The target is an OmpR/PhoB-type domain-containing protein from Bacillales, with this sequence: MRRHHSSQSLENKIHIGEITILPESREVIVNNDHSVLLTPKEYDVFFLLAKHPQKAFERSDLLDKVWGYDFEGDARTVDQHIKNIREKLKKSGCTFNPIKTVWGLGYQIQRNSYER

We start from this 69-residue minibinder: SSRAIRLLDRAFRSIMRTMDRLIEEVRRLGGDSKEADKIVFDIEEIMSDIRLEYLDIRERIEELEEAAQ

A model of the two together, with the target as the first chain:
């Protein structure tokens, strides 16, 4: 029985400019070189945004989807996680802000350095 | 809402609008350059930090007003 050649699409990678998300291993890489150590919740927030690049998520939506509907925490928990993600990505060499604040609403992924 | 809260909310909105205009100006100066990207990133982080402090202050003013009743 012959072995099939694997293809790069088996990982279902997500690309956001300099950033690559590898869902199977839950890894985030900058410039194909620098692995970014995100906490489980930081990864879940970032991945959710990245899966829906055209959607601006309200803070309450992110809280419900990542922490669960019955989580009694403050929506500021989301803001702290977004802050941590941005700082870690910047420290790892990302030169653009991958998460746009949609003032008065919440957060949305920015596709690349040419978009606001 | 109280006068203190209204003043705080007004100040916050003014700061955010001005910072958005600053970002627009940085893009006019540097376009999509890496240098402009880095400056905009820093400005957006400052805006995020200001919002966190604003929410904290707002809550503390609300508590102060509640205690005064």
């Amino acid at each position: 029985m012959r072995r099939h050649h694997s293809s790069q699409s088996l990982e279902n990678k997500i690309h956001i400019g300099e950033i690559t998300i590898l869902p199977e291993s839950r890894e985030v890489i900058v410039n194909n070189d620098h692995s970014v150590l995100l906490t489980p919740k930081e990864y879940d927030v970032f991945f959710l945004l990245a899966k829906h690049p055209q959607k601006a998520f309200e803070r309450s939506d992110l809280l419900d989807k990542v922490w669960g509907y019955d989580f009694e925490g403050d929506a500021r928990t989301v803001d702290q996680h977004i802050k941590n993600i941005r700082e870690k990505l910047k420290k790892s060499g990302c030169t653009f802000n991958p998460i746009k604040t949609v003032w008065g609403l919440g957060y949305q992924i920015q596709r690349n350095s040419y978009e606001r | 809402s109280s006068r203190a809260i209204r003043l705080l909310d007004r100040a916050f909105r003014s700061i955010m609008r001005t910072m958005d205009r600053l970002i627009e100006e940085v893009r006019r100066l540097g376009g999509d350059s890496k240098e402009a990207d880095k400056i905009v990133f820093d400005i957006e982080e400052i805006m995020s930090d200001i919002r966190l402090e604003y929410l904290d202050i707002r809550e503390r003013i609300e508590e102060l007003e509640e205690a005064a009743q």

Every structure and every effect on binding described here comes from computation, not experiment.

Our first trial is F41E, and by the model the variant is less likely to bind than the starting design. F41, on the binder's second helix, rests against the target's helical residues R86 and K90 and loop residues F96 and N97. With glutamate there, the binder cannot be placed reliably. An acid might seem a good partner for arginine and lysine, but their long carbon stems probably need nonpolar cover. The starting design remains the running best.

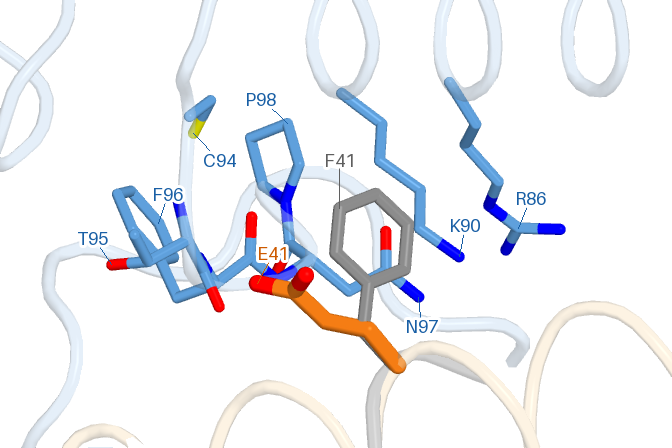
F41E laid onto the earlier pose, with the old side chain gray, the new one orange, and target residues including R86, K90 and F96 blue. These views use one predicted model apiece and draw its polar contacts as dashes; the text counts only contacts that most of the models share.

Trial 2 makes a different replacement there, F41W, and the model again finds binding less likely. Tryptophan keeps the aromatic character that phenylalanine brings to the target's R86, K90 and F96, yet no dependable complex emerges. The larger ring may not fit as this particular design sits.

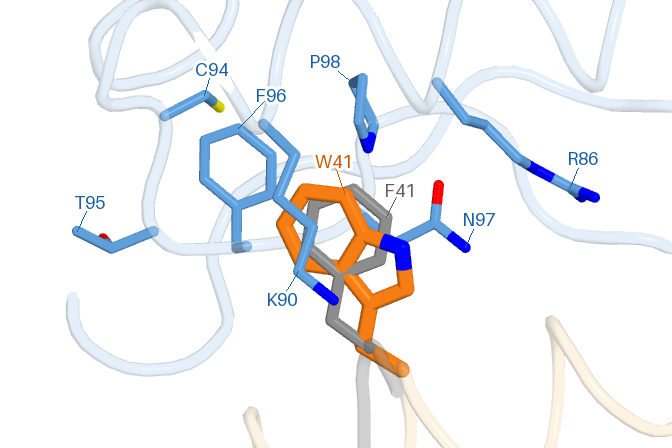
F41W beside the target's R86, K90 and C94 through P98.

Trial 3, R27K/D32S/D49S, lowers the modelled likelihood of binding. In the running best, R27 on the binder's first helix grazes target S113, D32 in the binder's loop lies against target Y114, and D49 on the second helix forms a salt bridge with target K83. The variant's position is uncertain. Serine cannot supply that charge pair, a plausible cost, but we cannot separate the three replacements.

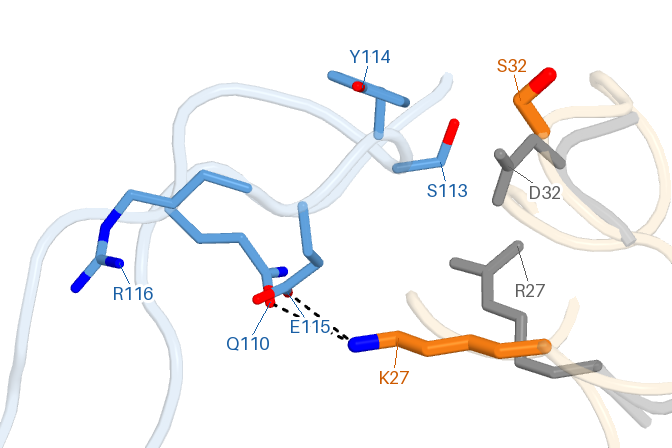
D32S and R27K near the target's Q110, S113, Y114 and R116.

With R13I, in trial 4, the design is about as likely to bind as before, by the model. R13 on the binder's first helix leans on W103 in a target loop, and isoleucine does the same. That contact appears to need no positive charge. The replacement is not kept.

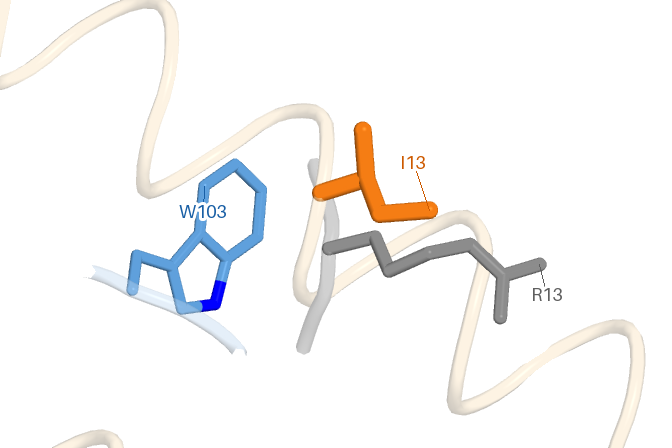
R13I next to the target's W103.

Trial 5 is D37N, which the model rates less likely to bind. Binder D37, on the second helix, sits against target F96. Asparagine has nearly the same shape without the charge, yet the binder no longer settles into a clear position. The contacts do not explain why.

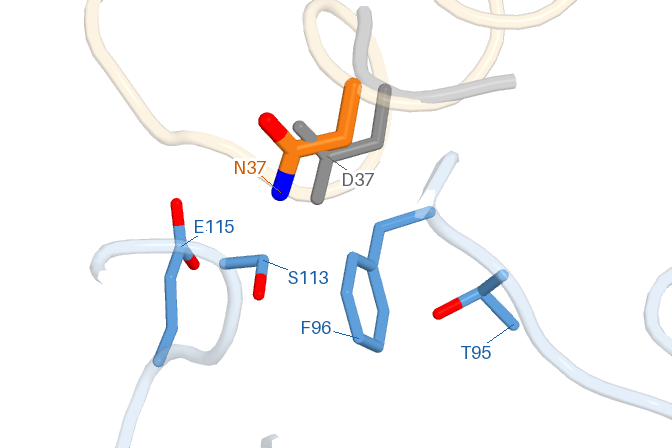
D37N with the target's T95, F96, S113 and E115.

In trial 6, E44F makes binding less likely in the model. E44 on the binder's second helix touches target N97 and hydrogen-bonds to it. Phenylalanine cannot make that bond, and the variant has no trustworthy placement. A greasy ring is probably a poor partner for this polar amide.

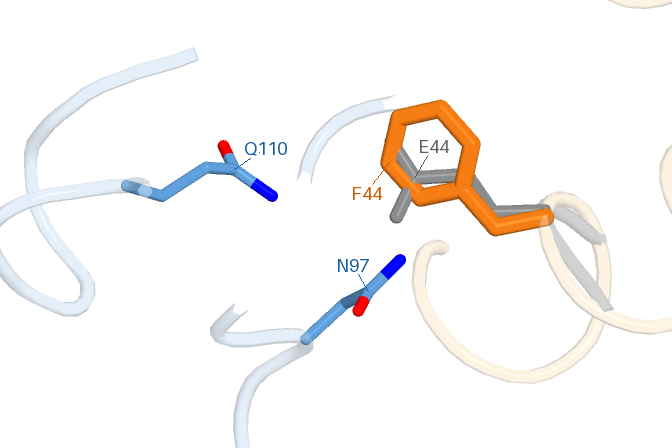
E44F laid onto the earlier pose, by the target's N97 and Q110.

Trial 7 combines F41L/D49A/L52E, and the predicted chance of binding falls. All three lie on the binder's second helix. They remove the ring that meets target F96, delete the acid paired with target K83, and put a negative charge where leucine skims the target's D79, Q80 and K83. Any of these could hurt, and there is no reliable structure to consult.

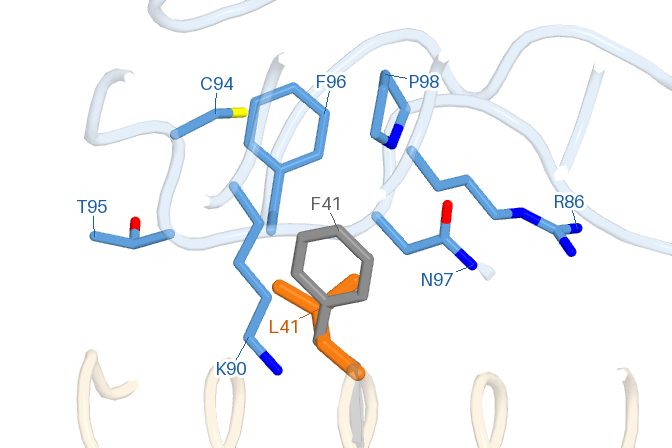
F41L laid onto the earlier pose, among target residues including R86, K90 and F96.

For trial 8 we have D32E/E45K, a variant the model judges less likely to bind. The first replacement lengthens the binder acid beside target Y114. The second reverses the charge of binder E45, on the second helix, which forms a salt bridge with target K90. Repulsion between lysines is a reasonable suspect, though the replacements come together and the modelled complex is uncertain.

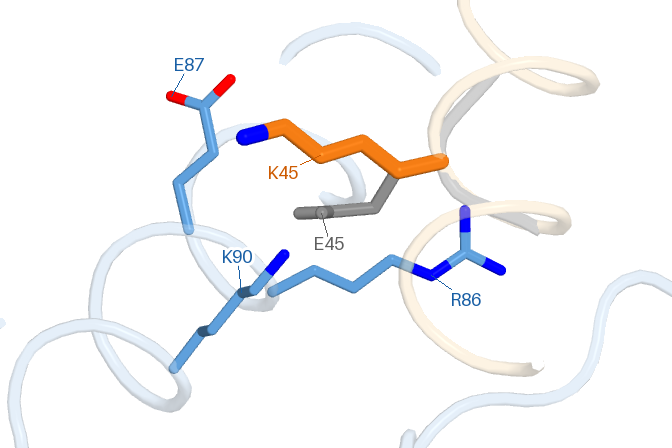
E45K laid onto the earlier pose, facing the target's R86, E87 and K90.

Trial 9, L55G, leaves the design less likely to bind, according to the model. Binder L55 lies along target R76, and with glycine no convincing arrangement is found. Glycine both removes the side chain and tends to loosen a helix, so either effect may be responsible. The running best is still the starting design.

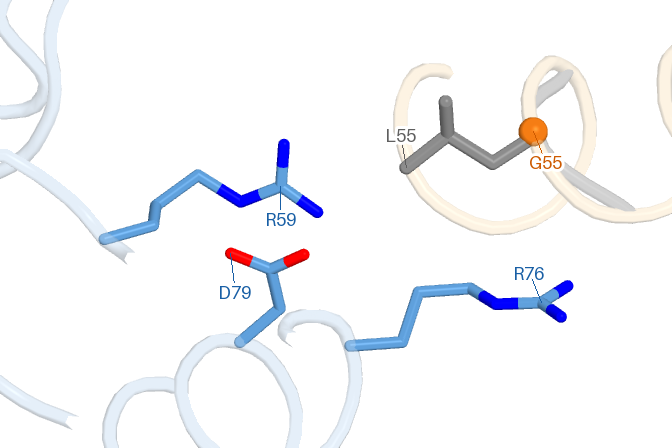
L55G laid onto the earlier pose, near the target's R59, R76 and D79.

Trial 10 brings R17V/F41W/R51N, and by the model this design is more likely to bind. It becomes the running best. Position 17, on the binder's first helix, has no lasting contact before or after. W41 keeps phenylalanine's target partners and adds L89, C94, T95 and P98. On the second helix, the old R51 forms a salt bridge with target D79 and a hydrogen bond to target Y107, but sits near the like charge of target R59. The shorter, neutral N51 rests on target W103 instead.

Elsewhere, binder M47 meets target W103, and binder S48 hydrogen-bonds to the target's R86 and T101, while the binder's R13, E44 and L55 lose their packing. Remember that F41W alone does worse. Perhaps removing the arginines lets the binder shift enough to accommodate tryptophan, but the credit belongs to the combination.

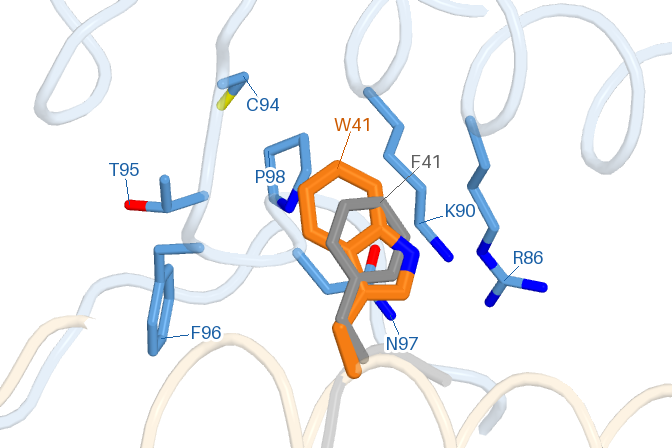
F41W with the target's R86, K90 and C94 through P98.

In trial 11, L52A raises the modelled likelihood of binding and is carried forward. Binder L52 presses on target D79, whereas alanine only brushes the target's D79 and R59. Binder L55 now reaches target G104 and binder D56 reaches target R76, although a hydrogen bond from binder D32 to target S113 disappears. Taking a bulky hydrophobic group off a charged patch may let the helix seat better.

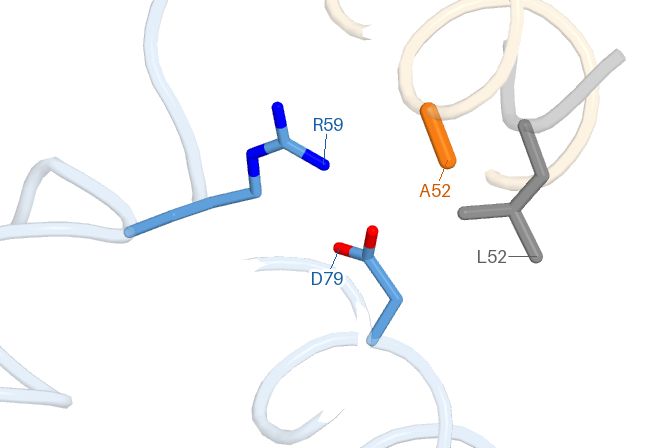
L52A opposite the target's R59 and D79.

Trial 12 returns to D37N, and the model now finds binding more likely, so it joins the running best. Here binder D37 only grazes target T95, and asparagine adds an equally faint touch on target S113. Farther off, the binder's V17 and D20 come to rest on target W103. The local contacts explain little, but compare trial 5: the same replacement can have opposite effects in different backgrounds.

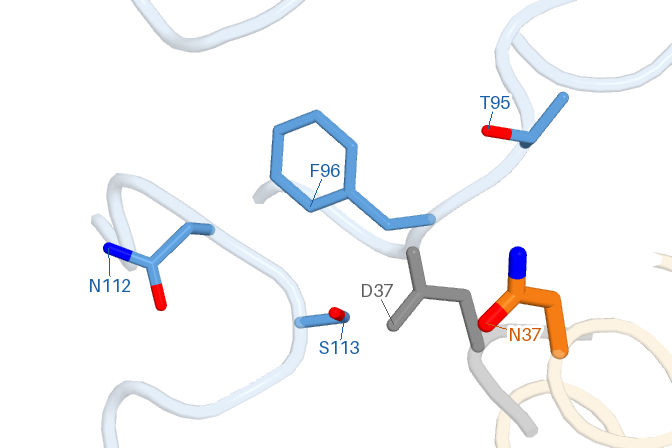
D37N near the target's T95, F96, N112 and S113.

Next is trial 13, R13H, which is more likely to bind by the model and is also kept. Neither arginine nor histidine holds a persistent target contact in this background. Binder F12 gains packing on target G104, and binder W41 regains its contact with target L89. Any benefit therefore seems indirect, perhaps through how the first helix sits.

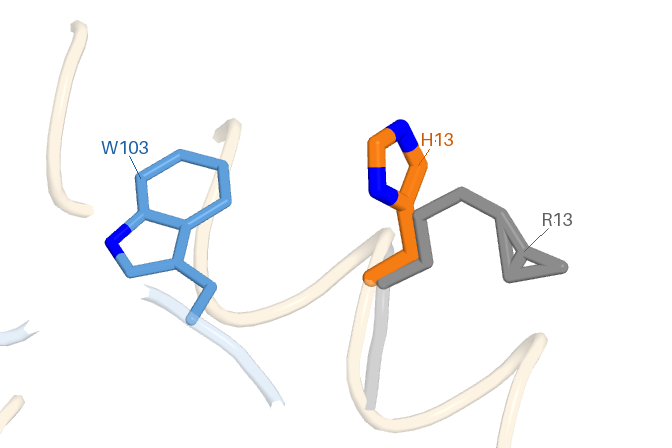
R13H and the target's W103.

Trial 14, M47Q, leaves the predicted likelihood of binding essentially unchanged. M47 on the binder's second helix lies against target W103. The more polar glutamine only skims the target's W103 and R116, and binder F12 loses target G104. Other binder residues around W103 may make up for the thinner packing. The running best keeps methionine.

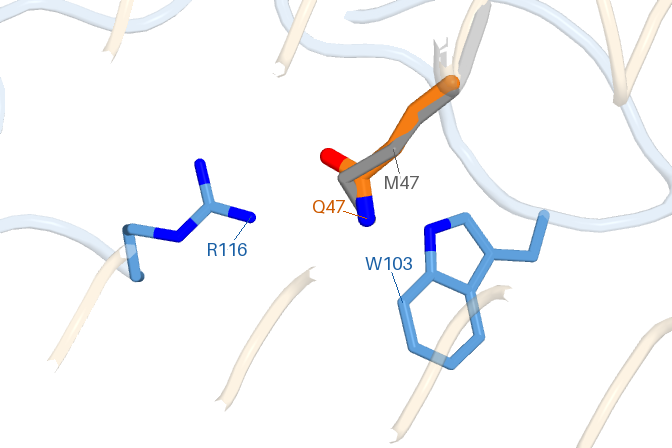
M47Q beside the target's W103 and R116.

Trial 15 is V17L/A52V/D56Y, and the model makes it far less likely to bind. Each side chain grows. Binder L17 loses valine's contact with target W103, and V52 puts bulk back against target D79. Y56, on the second helix, still touches target R76 but gives up aspartate's salt bridges to the target's R59 and R76. The binder's F12 and Y54 also leave target G104. Lost charge pairing and renewed crowding are both plausible causes, neither isolated here. None of these replacements is kept.

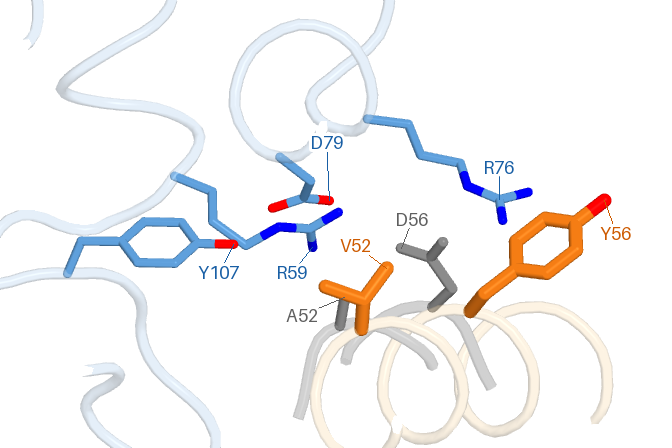
D56Y and A52V with the target's R59, R76, D79 and Y107.

After K38A, in trial 16, binding is about as likely as for the running best, by the model. Neither side chain at this second-helix position keeps hold of the target. The salt bridge from binder E45 to target K90 drops out with no evident cost, suggesting that it is dispensable in this background. The binder retains K38.

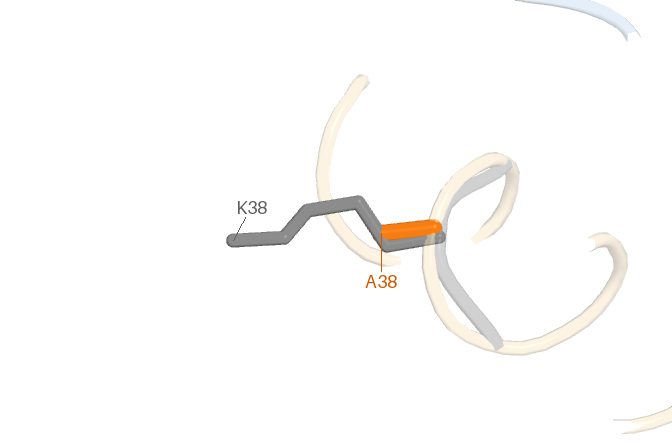
K38A, with no target residue close enough to be drawn.

Trial 17 pairs D32M/E66A, giving a design that the model considers more likely to bind, and both are carried forward. In the binder's loop, D32 touches and hydrogen-bonds to target Y114, while methionine lies on target S113 instead. Position 66, near the end of the second helix, has no stable target contact either way. The new loop packing, alanine's preference for helices or the reduced negative charge could each contribute.

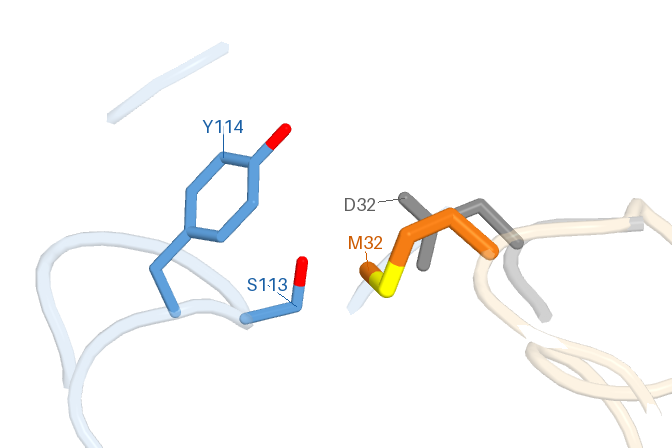
D32M by the target's S113 and Y114.

In trial 18, M32G/K38A/N51D makes binding less likely in the model and is set aside. Glycine gives up the binder loop's contact with target S113, and position 38 remains out of steady contact. Binder D51, like asparagine, rests on the target's T101 and W103 and hydrogen-bonds to the backbone of G104. Binder R27 gains target Y114, but binder F12 and I23 lose target G104 and R116, respectively. Since K38A alone makes little difference in trial 16, suspicion falls on a floppier loop or the cost of tucking a charge in at position 51.

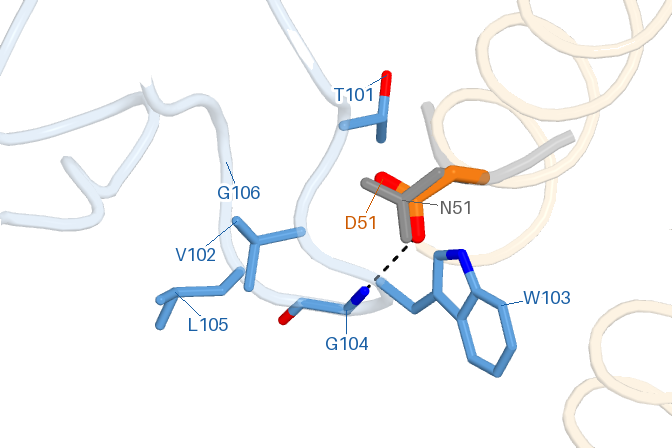
N51D alongside the target's T101 through G106.

The best design overall comes from trial 17. It carries R13H/R17V/D32M/D37N/F41W/R51N/L52A/E66A and, by the model, is far more likely to bind than the start, with a confidently predicted interface. Here is its sequence: SSRAIRLLDRAFHSIMVTMDRLIEEVRRLGGMSKEANKIVWDIEEIMSDINAEYLDIRERIEELEAAAQ

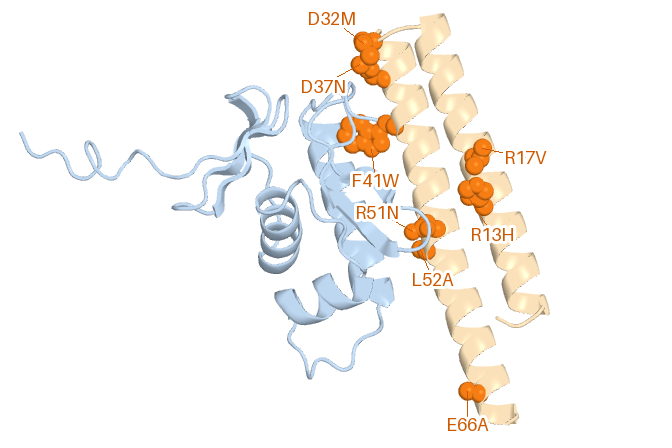
The whole final complex, with the target pale blue, the binder pale orange and side chains that differ from the start as orange spheres.

So what does this target want from a binder? The predictions favor a large aromatic side chain at binder position 41, spread over the target's R86, K90 and the loop from C94 to P98. Tryptophan serves there, though it is favored only in company with V17 and N51. They also favor surrounding target W103, here with the binder's nonpolar F12, M16, V17 and M47, along with D20, although position 47 tolerates glutamine. The binder's Y54 and L55 cover neighboring target G104, and M32 rests on target S113.

Along the middle of the binder's second helix, the favored side chains are small: serine at 48 to hydrogen-bond with target R86 and T101, neutral asparagine at 51 for the backbone of target G104, and alanine at 52 to leave room by target D79. Around them, binder acids answer the target's positive charges, with D20 and E44 facing R116, D42 and E45 facing K90, D49 facing K83, and D56 facing R59 and R76.

In the starting background, the predictions disfavor an acid at binder position 41, phenylalanine at 44 and glycine at 55. Later they disfavor bulk at 52. From combined replacements only, they also caution against losing the acids at 49 and 56, reversing the charge at 45, or using glycine at 32 or aspartate at 51. These preferences depend on the surrounding design, so a replacement that fares poorly once can be worth trying again after the interface shifts.